Shaping a nanobody against a DUF3168 protein

The target is a DUF3168 domain-containing protein from Burkholderiales, or possibly one domain of it: MTVEDSIFAALKTLVADRVYRDVAPQTVTALPRITFQQVGGAPVNFVDAATLPDKKNARFQVNVWAADRDSAAALSRSVEDTLRAYTALQTTVLDEPTAVFEQDTRLYGTRQDFSFWF

The starting binder is a 120-residue nanobody: QVQLQESGGGLVQAGGSLRLSCAASGSTSRIIAEDWDRQAPGKQRELVATIIDDGSTKYADSVKGRFTISRDNAKNTVYLQMNSLKPEDTAVYYCNAAVRGPGGVYYSYWGQGTQVTVSS

Residues are numbered sequentially along each chain, not by an antibody scheme. All structures and outcomes here are computed from modelled interfaces, and none is measured.

The site centers on the target's first helix, which presents acidic D5, aromatic F8 and basic K12. In the binder's CDR3 loop, Y106 lies against target D5 and F8 and hydrogen bonds to D5, while R100 forms a salt bridge with that same aspartate. Target K12 meets binder D35, N96 and A98. Nearby, binder S108 hydrogen bonds to target D17, and binder I52 rests on target A9 and Y86. Each mutant is built on the running best and compared with it.

For the K58V+V105Y mutant, the predicted verdict is a much improved binder. In CDR2, K58 only grazes target T82, whereas V58 sits against target Y86. In CDR3, V105 has no steady partner, but Y105 reaches target P25. Both new contacts plausibly bury nonpolar surface, though the whole pose also shifts and neither mutation can be credited alone. Both are carried forward.

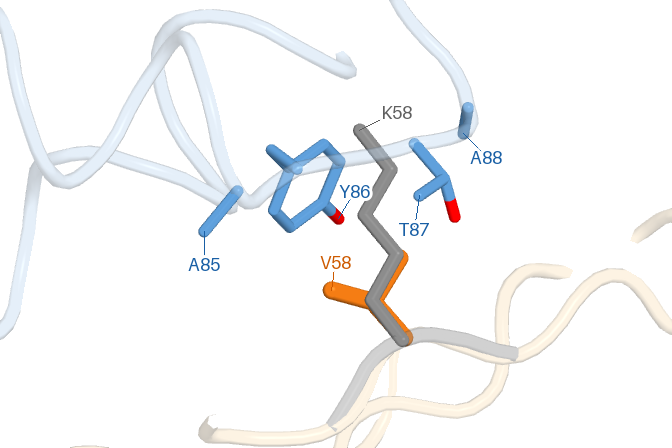
K58V near target Y86 and A88, with the old binder laid onto the new pose, the old side chain gray, the new one orange and target residues blue. The close-ups each come from a single predicted structure, whose polar contacts are dashed; some don't hold up in repeat predictions, and the text doesn't count them.

Should D53F+Y106K be made, recognition of the target is predicted to deteriorate sharply. Binder D53 had touched target M1, and binder Y106 had covered target E4, D5 and F8. The mutant cannot be placed reliably, so its contacts are unknown. Lysine might seem suited to an acidic patch, but it offers no ring to lay against the helix.

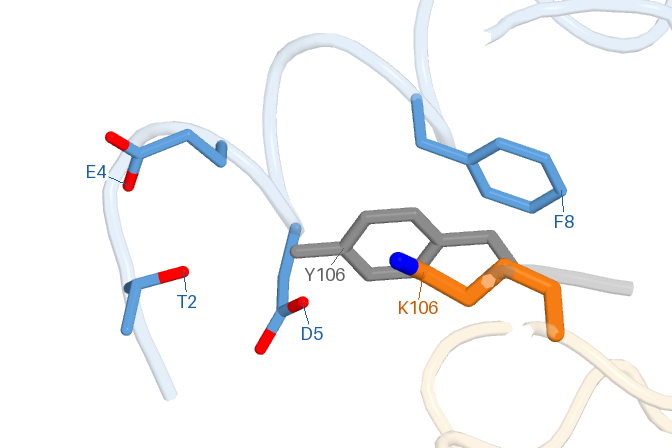
Y106K beside target E4, D5 and F8.

With D35P+A98D, the binder's predicted affinity falls. Binder D98 keeps the alanine's contacts with target F8 and K12 and adds a salt bridge to K12, while P35 gives up the bridge that D35 made. Binder S108 also loses its hydrogen bonds to target D17. Moving the charge may be a poor trade, or proline may distort the backbone.

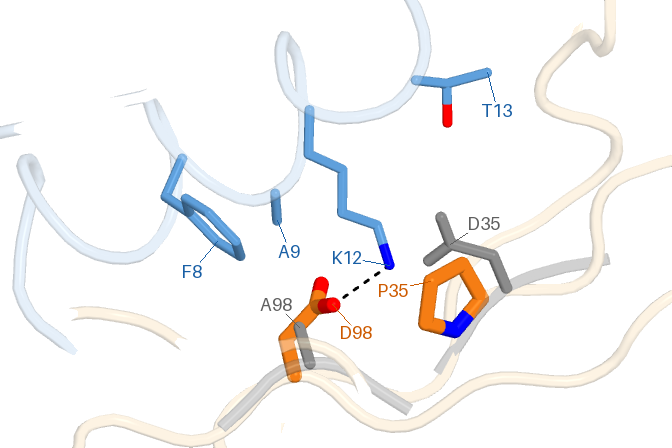
A98D and D35P around target F8, A9, K12 and T13.

It seems that Y106G, placed in the running best, is unfavorable to predicted binding. The tyrosine's packing and its hydrogen bonds to target D5 disappear, leaving a glycine that only brushes target F8 and D17. Binder Y105 picks up target Y20, apparently too little to compensate.

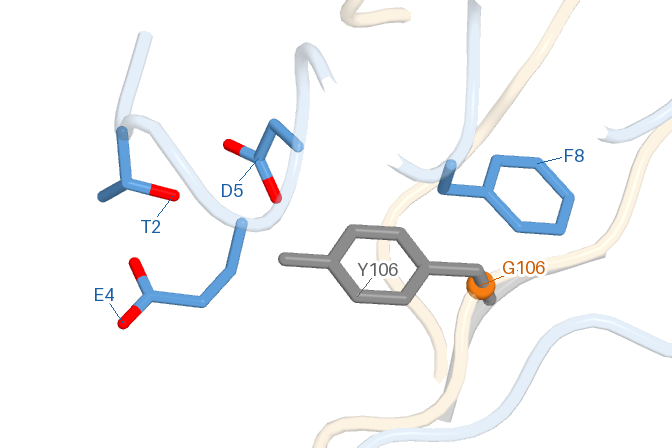
Y106G next to target E4, D5 and F8.

The computed verdict on I52K+Y106E is a severely impaired binder. No dependable pose emerges. Binder I52 had rested on target M1 and Y86, an unlikely home for a charge, and glutamate at 106 would face the target's acidic E4 and D5. Either mismatch could be responsible.

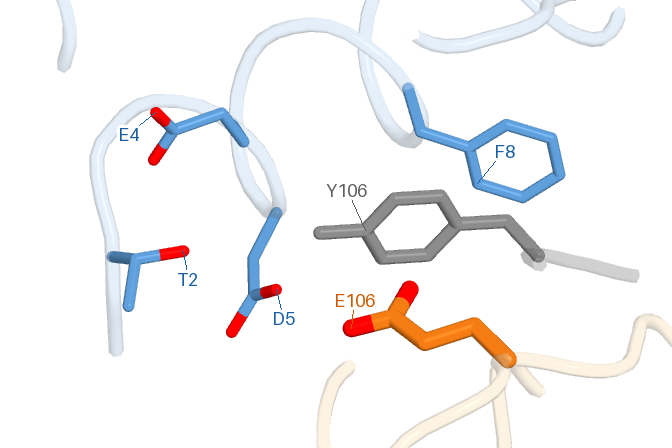
Y106E near target E4, D5 and F8, with the mutant laid onto the earlier design's pose.

Make Y106L, and recognition is expected to deteriorate greatly. This single mutation is enough to leave the binding mode uncertain. Leucine is hydrophobic, but it lacks tyrosine's flat ring and the hydroxyl that can bond to target D5. The contacts do not explain why it fares worse than glycine.

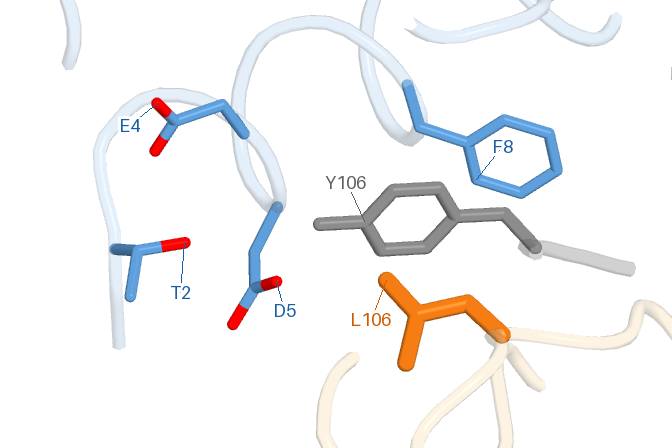
Y106L overlaid on the earlier design's pose, by target E4, D5 and F8.

When N96H+S108W modifies the binder, its modelled affinity falls steeply. Binder N96 had hydrogen bonded to target K12, and binder S108 to target D17. The mutant has no trustworthy placement, perhaps because bulky rings do not fit where small polar side chains did.

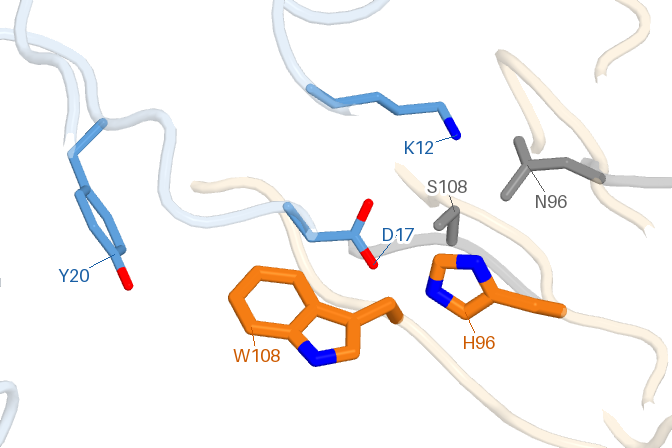
S108W and N96H with target K12, D17 and Y20.

In the running best, I32Y+S108L appears highly unfavorable to predicted binding. Binder I32 had leaned on target D5, and leucine at 108 cannot reproduce serine's side-chain hydrogen bond to target D17. Lost polarity and added bulk are both plausible causes, but there is no reliable complex to inspect.

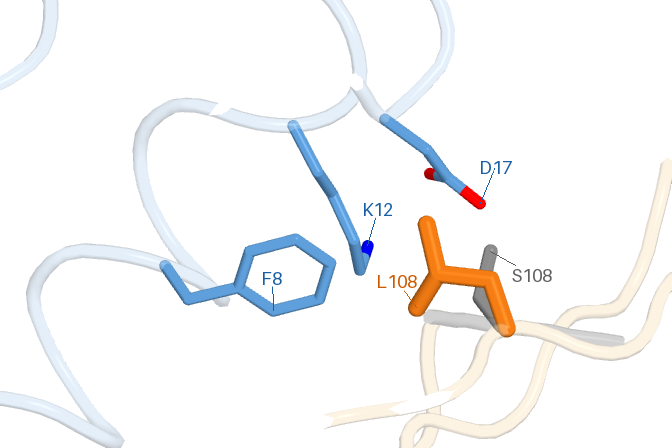
S108L near target F8, K12 and D17, with the mutant superimposed on the earlier design's pose.

For A33G+R100K, the predicted verdict is a greatly impaired binder. Binder A33 had only skimmed target A9, while binder R100 held a salt bridge to target D5. The changes look mild, yet the pose becomes uncertain. Glycine may loosen CDR1, or lysine may miss the geometry of arginine's broad charged tip.

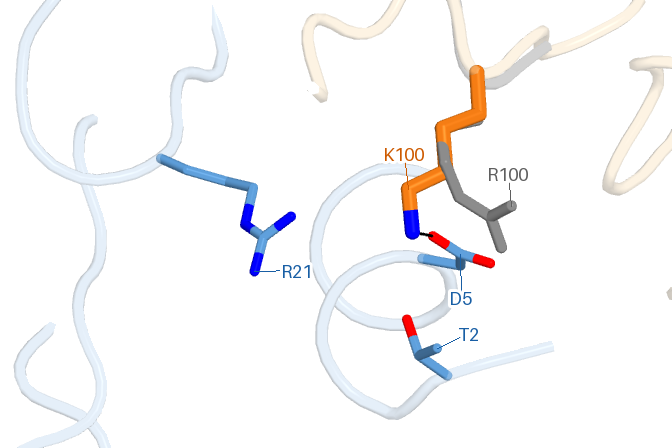
R100K alongside target T2, D5 and R21.

Should A98L+Y106N be introduced, modelled recognition deteriorates drastically. Binder A98 had fitted against target F8 and K12, where leucine may be too large, and asparagine removes the ring that Y106 laid on the helix. Without a credible pose, both explanations remain guesses.

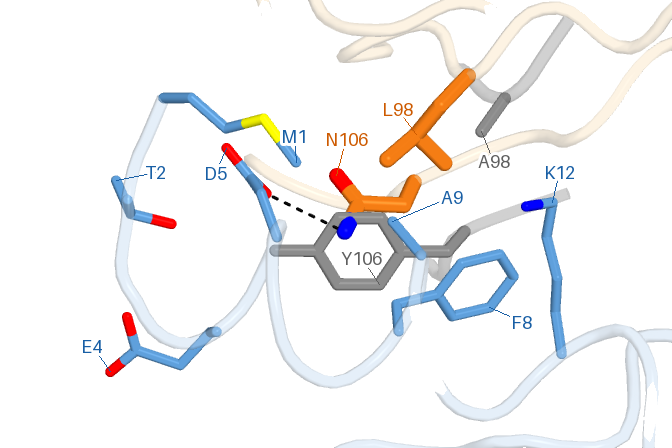
Y106N and A98L along target D5, F8, A9 and K12.

Through Y106F the binder loses just a hydroxyl, and its predicted affinity falls. The ring still covers target E4, D5 and F8, but the hydrogen bonds to D5 are gone. A new salt bridge from binder R100 to target E4 does not make up the difference, which suggests that the hydroxyl matters in its own right.

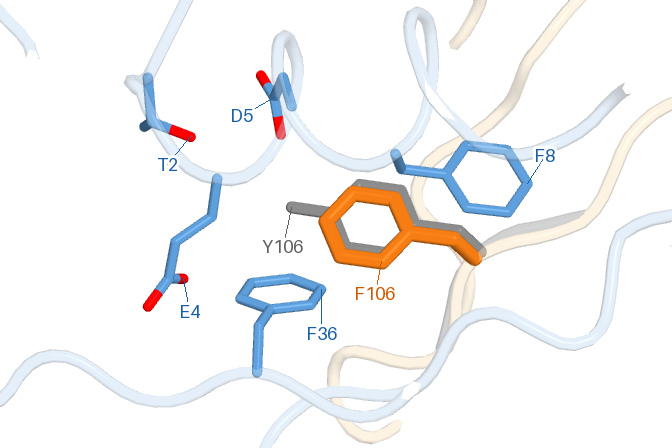
Y106F among target E4, D5, F8 and F36.

It seems that I52L is favorable to predicted binding. Isoleucine touches target M1 and Y86, whereas leucine keeps only M1, so the contacts alone do not explain the gain. Leucine's different branching may simply sit more comfortably here. The mutation joins the running best.

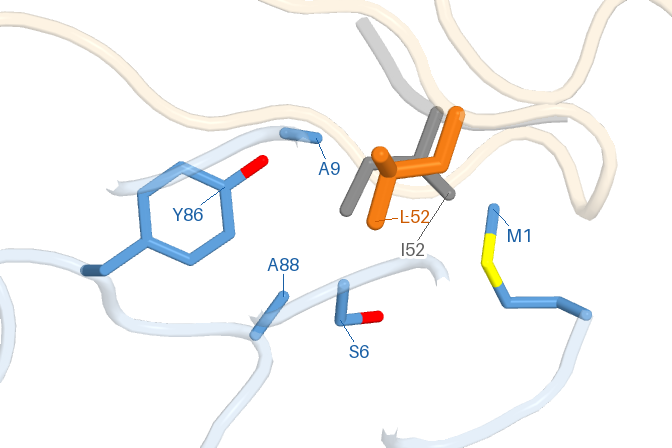
I52L near target M1, A9 and Y86.

The modelled verdict on D35G+L52Y is a badly impaired binder. Beyond target M1, binder Y52 now reaches target S6, A9 and Y86, with a hydrogen bond to Y86. Meanwhile G35 loses the salt bridge to target K12, and binder A98 also slips off that lysine. The weaker hold on K12 may outweigh the extra contact, though the tyrosine could itself be at fault.

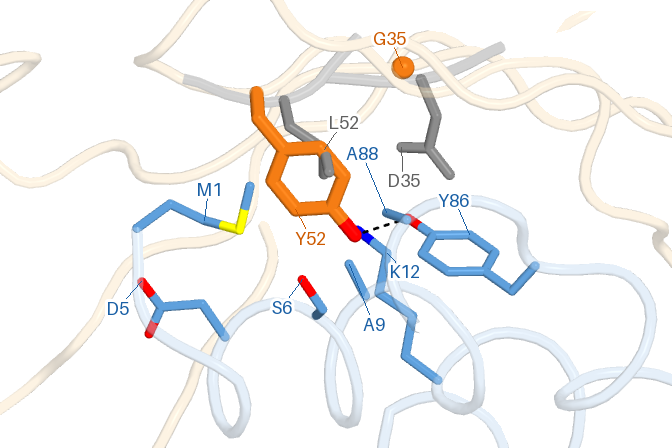
L52Y and D35G with target M1, S6, A9, K12 and Y86.

If I32R is made, recognition is predicted to deteriorate. The CDR1 arginine keeps isoleucine's contact with target D5 and adds a salt bridge. However, binder R100 now sits close to the like-charged target R21 even as it pairs with target E4, and binder A98 and S108 lose contacts with target K12 and D17, respectively. The new bridge may cost more in rearrangement than it returns.

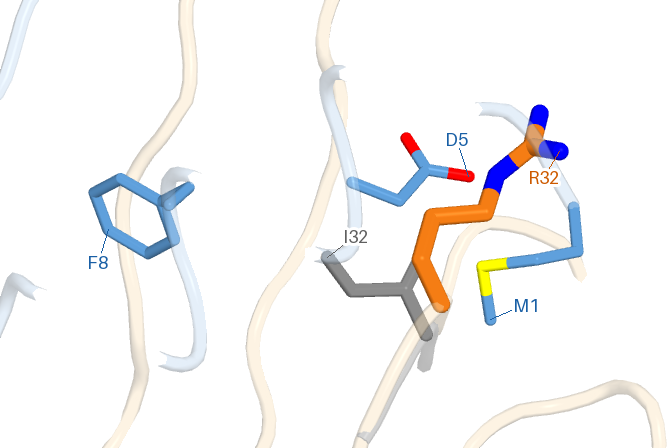
I32R beside target M1, D5 and F8.

With G104Q in CDR3, the binder's computed affinity holds about steady. Glycine hardly meets target R21, while glutamine lies against it and hydrogen bonds to its backbone. Elsewhere, binder Y106 leaves target E4 and binder S108 loses its backbone bond to target D17, so gains and losses may cancel. The mutation is not kept.

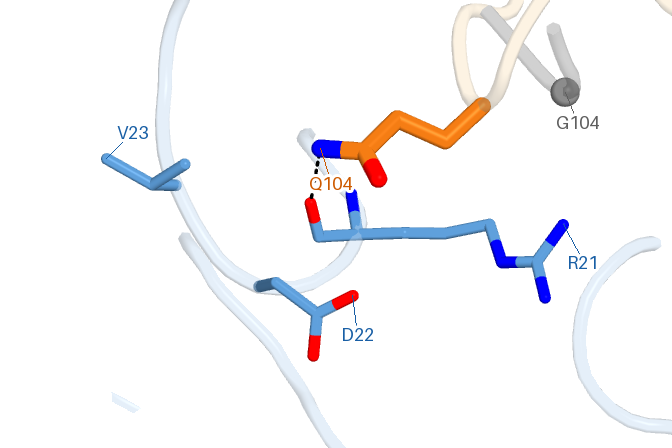
G104Q by target R21, D22 and V23.

Placed in the running best, D53G+Y107R appears favorable to predicted binding. Glycine gives up most of D53's contact with target M1, but also removes a negative charge close to target D5. Binder R107, like the tyrosine before it, only brushes target F8 and D17. Relief of repulsion is a reasonable inference, although neither mutation is tested alone. Both are kept.

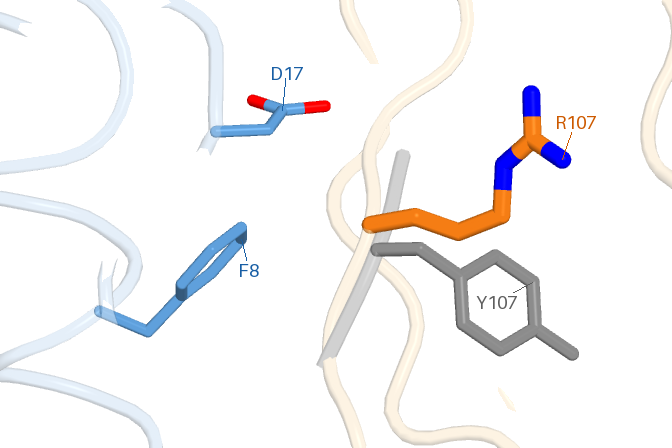
Y107R near target F8 and D17.

The overall best design carries I52L+D53G+K58V+V105Y+Y107R, has a confidently modelled interface, and is predicted to bind far better than the start: QVQLQESGGGLVQAGGSLRLSCAASGSTSRIIAEDWDRQAPGKQRELVATILGDGSTVYADSVKGRFTISRDNAKNTVYLQMNSLKPEDTAVYYCNAAVRGPGGYYRSYWGQGTQVTVSS

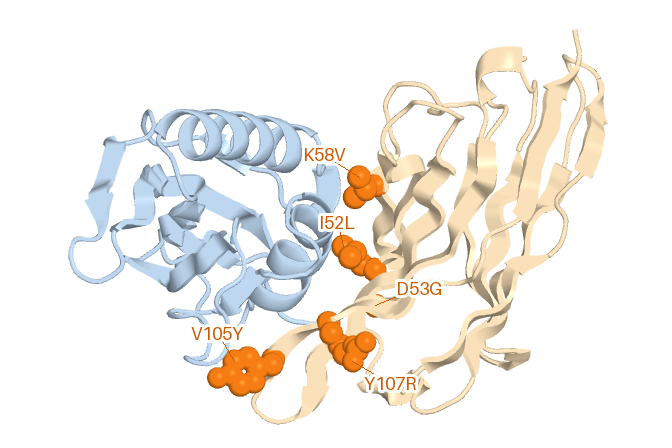
The whole final complex, with the target pale blue, the binder pale orange and side chains that differ from the start as orange spheres.

The predictions favor a binder that holds the target's first helix with both rings and polar groups. Tyrosine at binder position 106 beats every replacement tried, probably because it combines packing on target F8 with hydrogen bonds to target D5, which binder R100 also engages. Around target K12 and D17, the preferred binder residues are acidic D35, small A98, and compact, polar N96 and S108, although the evidence for these and for R100 comes only from paired mutations.

At the edges, the predictions favor binder L52 against target M1 and, taken together, binder V58 and Y105 against target Y86 and P25. They also favor G53 with R107, a pair that makes the binder less negative. They argue against crowding the small central positions, dropping the salt bridge from binder D35, or adding a new contact that disturbs existing ones.